Q: The binder covers a patch of strands, loops and a short helix, with acidic side chains among hydrophobic ones, on a plasmid maintenance system killer protein from Lactobacillales.

The target is: MEYFGETVKLTKVLNDARLRVKKFGSDHSKRIGQRLSEFESASTLDDISRLPPARLHPLHGNYDNHFAVDVGPNWRMIIEGYDRFDELTTKPADAVTIVIVKIEDYH

The starting 82-residue minibinder is: LSPEDLAEMAALKKEGRELAEQVKRLIERLEQFNFAKIPAVMMKKRVANGKSPEELRRLVAALKDSVVEAEKSLAEYEAAAQ

Computed backbone of the complex, before any changes:
């Protein structure tokens, strides 16, 4: 499954482990790398575990139509899924492309 | 949505579309340096599908940052290739 960052800068950071460590620290960078590898190996977003450590789950409110995965304690990766027609989808089984919107400390 | 909000959304969608095209052209130049691909069609669709002025302001700001970062990356790669 393809993934990319919402911005050029985020895409660069996601694709370079040194930049990830600089931006997020060593531990979060390792977990981000694990999530990205899981996306690469998955055929659709439905293949991503709803259990720890990834804990894929839908978001609501300001992030309606988004999902999150965990990338460490109190840290999450917020994503959108797009179907084979390049349209936004909220159905994990239809999502074949991932746009990573933000990686953030929350709580 | 108010008429003012609808007018702002239209202006932001126009600016966002123009910025996404600029990012596309910059990414096409970056591809010769094995830079990670970013589908311009997704950037344009996210702007077209924006539901609020706040969401569109965020998307336009992200696109402006992407222009700056792509220009910076081109300069860095071109210097390293000399």
């Amino acid at each position: 499954m393809e993934y990319f960052g919402e911005t050029v800068k985020l895409t660069k950071v996601l694709n370079d482990a040194r930049l990830r460590v600089k931006k997020f620290g060593s531990d979060h960078s390792k977990r981000i790398g694990q999530r990205l590898s899981e996306f690469e190996s998955a055929s659709t977003l439905d293949d991503i575990s709803r259990l720890p450590p990834a804990r894929l789950h839908p978001l609501h409110g300001n992030y309606d139509n988004h999902f999150a995965v965990d990338v460490g304690p109190n840290w999450r990766m917020i994503i959108e899924g797009y179907d084979r027609f390049d349209e936004l989808t909220t159905k994990p089984a239809d999502a074949v492309t991932i746009v990573i919107v933000k990686i953030e400390d929350y709580h | 949505l108010s008429p003012e909000d609808l007018a702002e959304m239209a202006a932001l969608k126009k600016e966002g579309r123009e910025l996404a095209e600029q990012v596309k052209r910059l990414i096409e130049r970056l591809e010769q340096f094995n830079f990670a691909k970013i589908p311009a069609v997704m950037m344009k669709k996210r702007v077209a599908n924006g539901k609020s002025p706040e969401e569109l302001r965020r998307l336009v700001a992200a696109l402006k940052d992407s222009v700056v970062e792509a220009e910076k990356s081109l300069a860095e790669y071109e210097a390293a290739a000399q």

How should I read the comparisons?

A: Every structure, gain, loss and tie is a computational estimate, not a measurement. Each candidate mutates the baseline, the best binder so far.

Q: Binder loop residue I38 rests against target V8 and T11. What's the likely effect of I to F at position 38?

A: Likely a large gain in binding, making this the baseline. F38 lies along target E6, T7 and V8, and binder M43 now meets E6. The ring probably covers this stretch more fully.

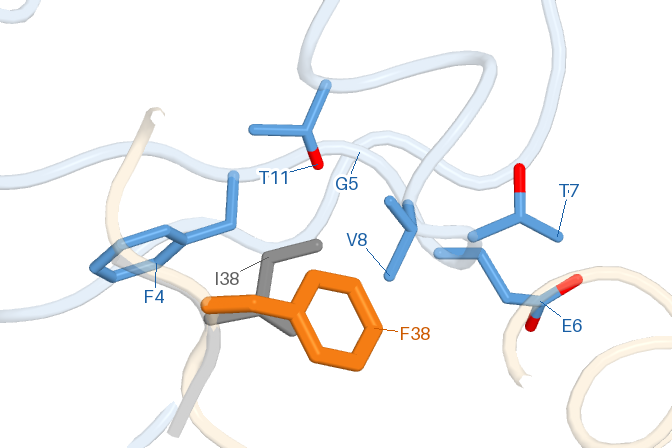
I to F at position 38 (old side chain gray, new orange), with target F4 through V8 and T11 in blue. Throughout, dashed lines are the polar contacts of just the one model drawn; the discussion ignores those that don't recur across predictions.

Q: Neighboring P39 touches target F4. Does P to I at position 39 gain or lose affinity?

A: It loses heavily in predicted affinity. No reliable pose emerges; proline's rigidity may be shaping the loop.

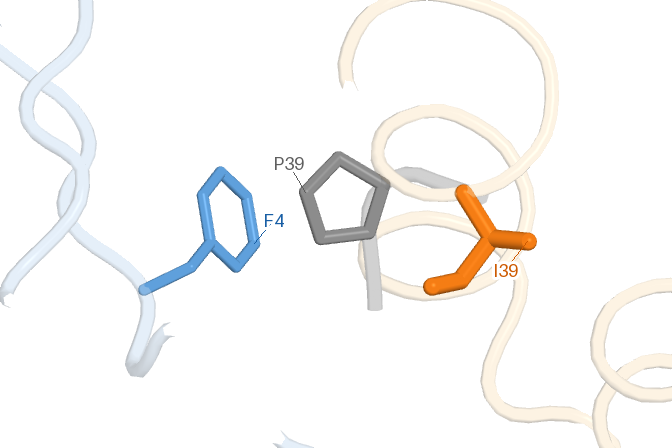
P to I at position 39, overlaid on the baseline pose beside target F4.

Q: M42, in helix 2, contacts target Y82, D86 and T97. Would M to L at position 42 make a poorer binder?

A: No, a better one by prediction, and it is carried forward. L42 keeps Y82 and D86 but leaves T97. Less flexible leucine may cost less to hold in place.

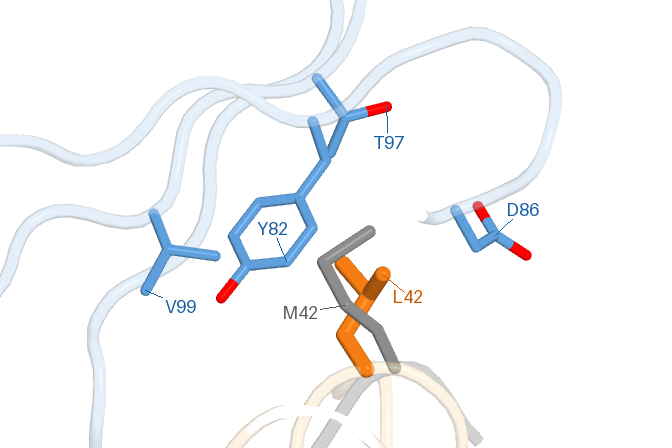
M to L at position 42, with target Y82, D86, T97 and V99.

Q: F38 covers target E6 through V8, and L42 meets Y82 and D86. What should F to V at position 38 plus L to P at position 42 do?

A: Likely cause a large loss in binding, with no dependable pose. Valine might cover too little, or proline might disrupt helix 2; their effects can't be separated.

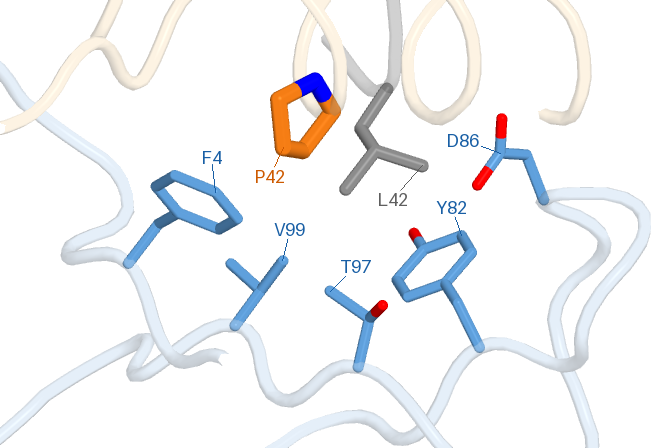
L to P at position 42, with target F4, Y82, D86, T97 and V99.

Q: V23, in helix 1, grazes target V8. Does affinity rise or fall with V to Y at position 23?

A: Predicted affinity falls sharply, and the binder has no convincing placement. Tyrosine may be too bulky here.

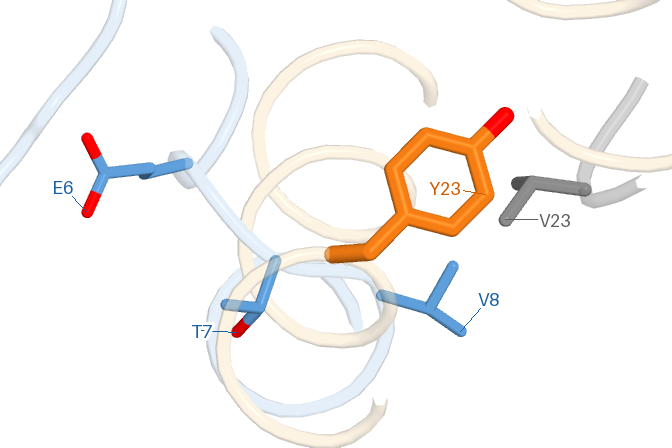
V to Y at position 23, overlaid on the baseline pose near target E6, T7 and V8.

Q: L59, in helix 3, only brushes target E6. Would L to Y at position 59 weaken binding?

A: No, modelled binding improves, giving a new baseline. Y59 still hardly reaches E6, but binder R58 gains a salt bridge to target E80, and binder D65 meets target T7. The benefit may be indirect.

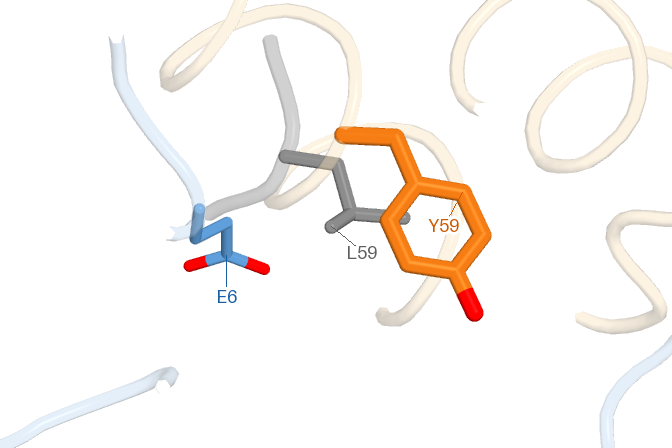
L to Y at position 59, with target E6.

Q: K45, in helix 2, hydrogen-bonds to target F85's backbone, touches D86 and pairs with E87. D65, in helix 3, meets target T7. What's expected from K to R at position 45 with D to Y at position 65?

A: Likely much weaker binding. R45 keeps D86 and the salt bridge but loses the hydrogen bond. Y65 keeps T7 and hydrogen-bonds to target K9, while binder E69 loses its packing against target K12. Either mutation could be responsible.

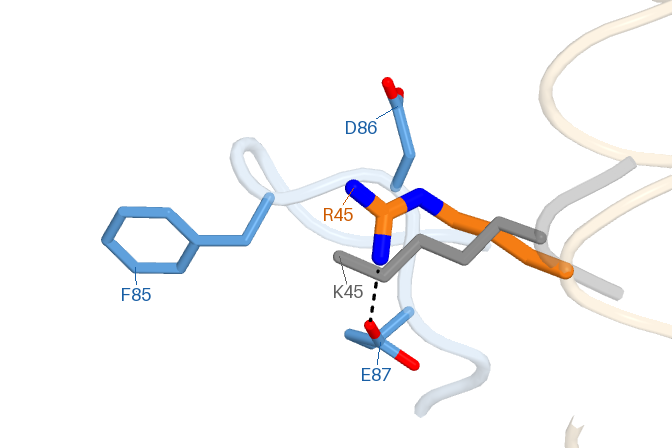
K to R at position 45, with target F85, D86 and E87.

Q: E54, in helix 3, has no lasting target contact. Does E to K at position 54 gain or lose affinity?

A: Neither; predicted affinity is about the same, and the baseline stays. K54 merely skims target N62, perhaps too peripheral for its charge to matter.

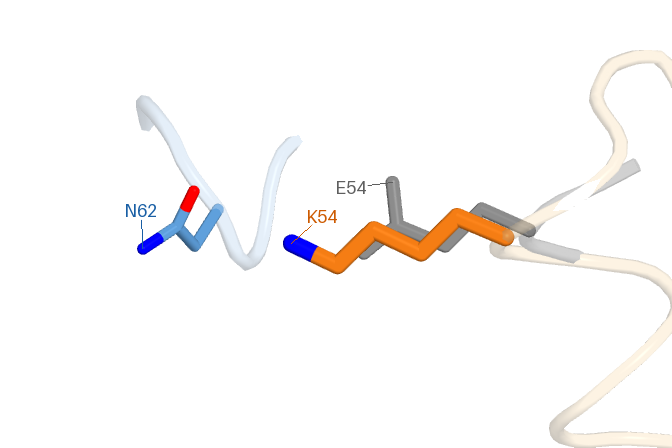
E to K at position 54, with target N62.

Q: Suppose we have P to Q at position 39, where the loop meets target F4. Is the binder poorer?

A: Yes, it is predicted to be far poorer. Q39 still touches F4, but binder F38 and M43 both lose target E6. As with isoleucine, removing proline may alter the loop's shape.

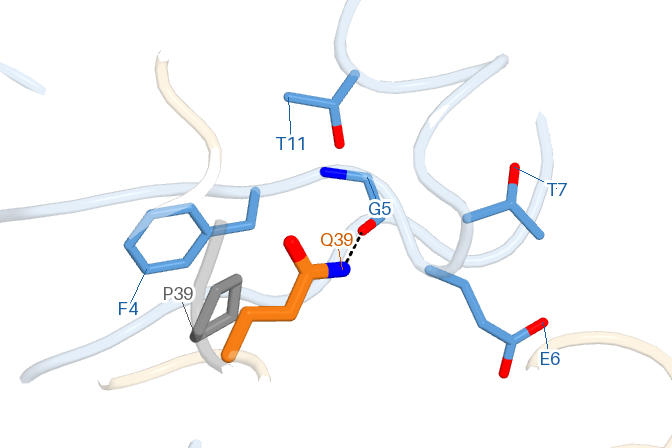
P to Q at position 39, with target F4 through T7 and T11.

Q: Loop residue A36 grazes target T11 and N15, while V41, in helix 2, makes no stable contact. What's the likely effect of A to P at position 36 with V to D at position 41?

A: Likely a gain in binding, and both join the baseline. P36 settles against target N15, binder F38 adds T11, and D41 stays off the interface. Proline may stiffen the loop and aspartate may suit solvent, but neither is tested alone.

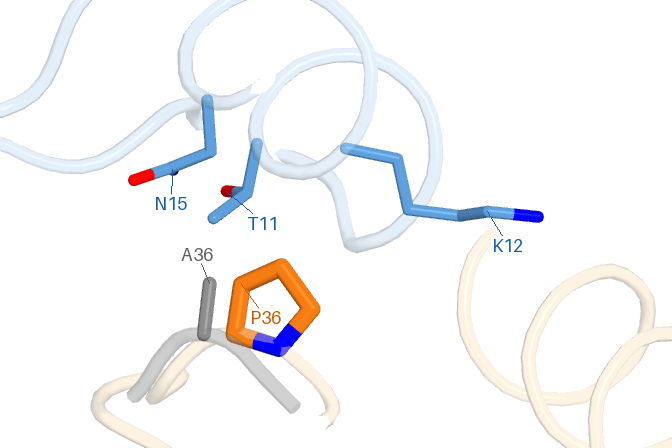
A to P at position 36, with target T11, K12 and N15.

Q: A70, in helix 3, lightly touches target V8. Does A to I at position 70 raise or lower affinity?

A: It lowers computed affinity. I70 presses against V8 and binder P36 reaches target K12, but F38 loses T11. The added bulk may displace the loop.

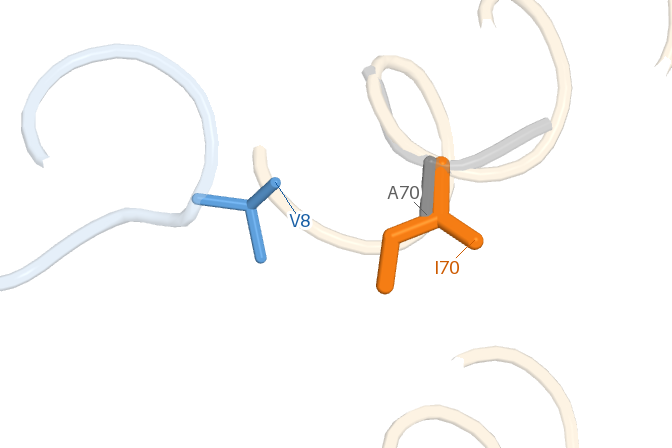
A to I at position 70, with target V8.

Q: Loop residue K37 skims target F4 and T11. Would K to R at position 37 make a poorer binder?

A: No, it is expected to be about as good, so the baseline stands. R37 forms a salt bridge with target E2 and leans on F4; these extra contacts don't explain the tie.

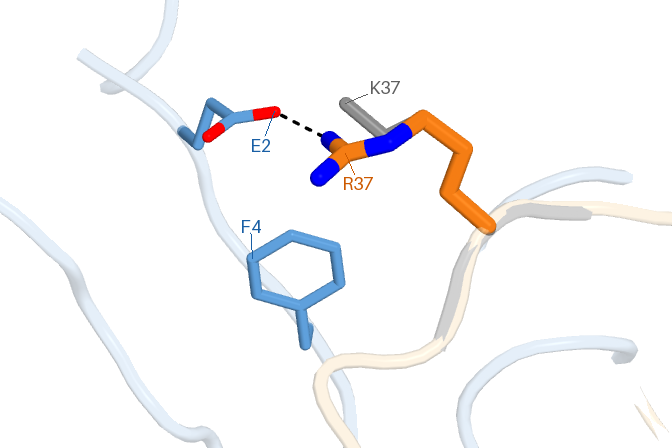
K to R at position 37, with target E2 and F4.

Q: K45 engages target F85, D86 and E87. What should K to Q at position 45 do?

A: Likely make no real change in binding, and K45 stays. Q45 gives up the E87 salt bridge but hydrogen-bonds to the backbones of both F85 and D86, which may compensate.

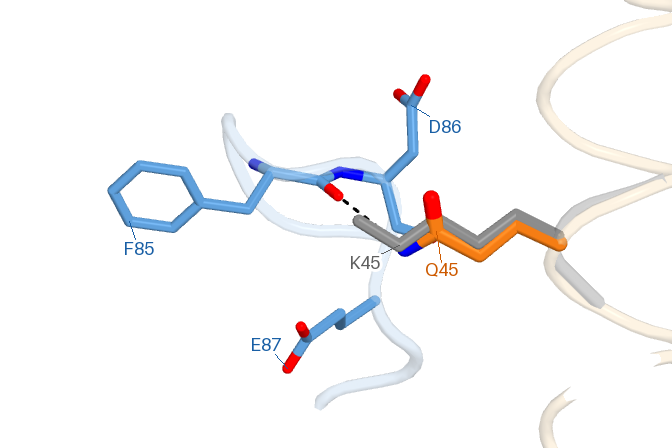
K to Q at position 45, with target F85, D86 and E87.

Q: M43, in helix 2, lies against target E6 and V99. Does M to R at position 43 gain or lose affinity?

A: It loses a great deal of predicted affinity. R43 hydrogen-bonds to E6's backbone but leaves V99. Binder F38 and K45 lose packing against target E6 and E87 respectively, and R58 loses its E80 salt bridge. A long, charged side chain seems to unsettle this spot despite the nearby acids.

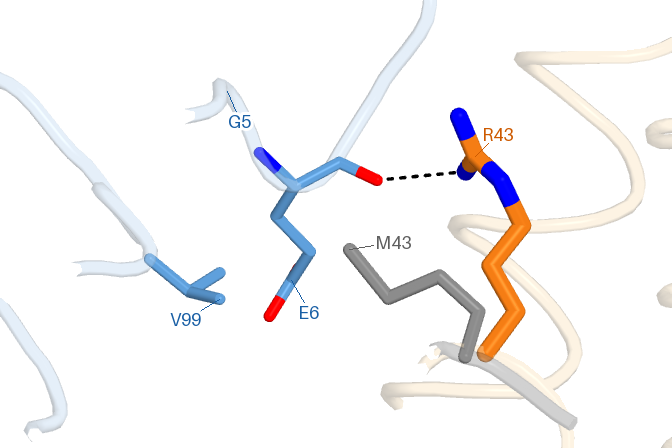
M to R at position 43, with target G5, E6 and V99.

Q: S73, in helix 3, hydrogen-bonds to target K12. Would S to W at position 73 weaken binding?

A: No, modelled binding is about level, leaving the baseline unchanged. Binder W73 and P36 rest against K12, while E69 loses its packing and salt bridge there, plausibly an even trade.

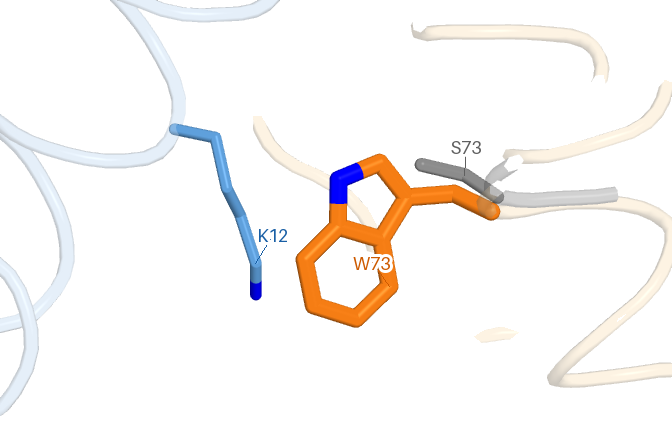
S to W at position 73, with target K12.

Q: F38 now spans target E6, T7, V8 and T11. What's the likely effect of F to I at position 38?

A: Likely a loss in binding. I38 holds only V8 and T11, binder M43 loses target E6 and V99, and K45 stops packing against E87. The ring appears to help seat helix 2.

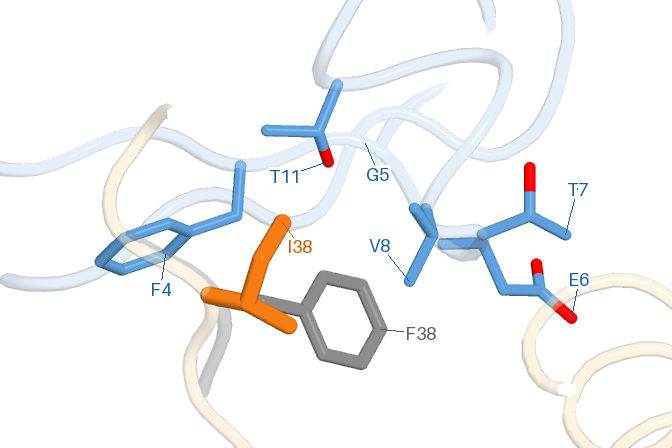
F to I at position 38, with target F4 through V8 and T11.

Q: Which candidate ranks highest overall?

A: The one carrying P36, F38, D41, L42 and Y59, predicted to bind far better than the start, with a confidently modelled interface.

Its sequence is: LSPEDLAEMAALKKEGRELAEQVKRLIERLEQFNFPKFPADLMKKRVANGKSPEELRRYVAALKDSVVEAEKSLAEYEAAAQ

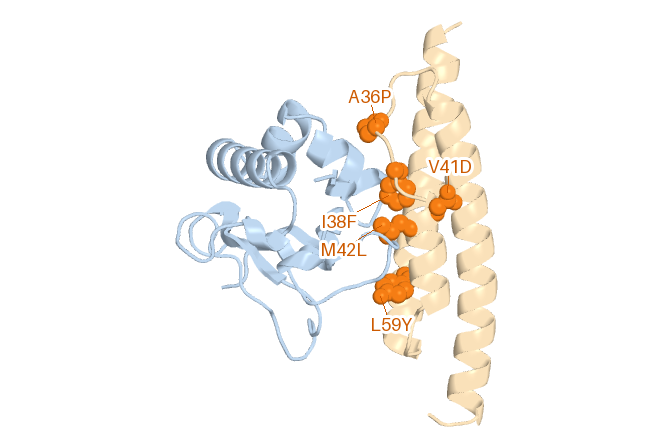
The final complex, target pale blue and binder pale orange, with side chains that differ from the start as orange spheres.

Q: What does this target want from a binder?

A: The predictions favor a loop with aromatic F38 across target E6, T7, V8 and T11, and P39 against F4. In helix 2 they favor hydrophobic L42 on target Y82, M43 on V99, and a backbone hydrogen-bond donor, K or Q, at position 45. Y59 and the P36 and D41 pair also help.

In the modelled complex, binder R46 and R58 pair with target E6 and E80, while F35, S66, E69 and S73 hold the helix bearing V8 and K12, though of these only S73 is varied. The predictions disfavor replacing P39, adding bulk at positions 23 or 70, and putting arginine at 43. Extra contacts at the rim need not bring any gain.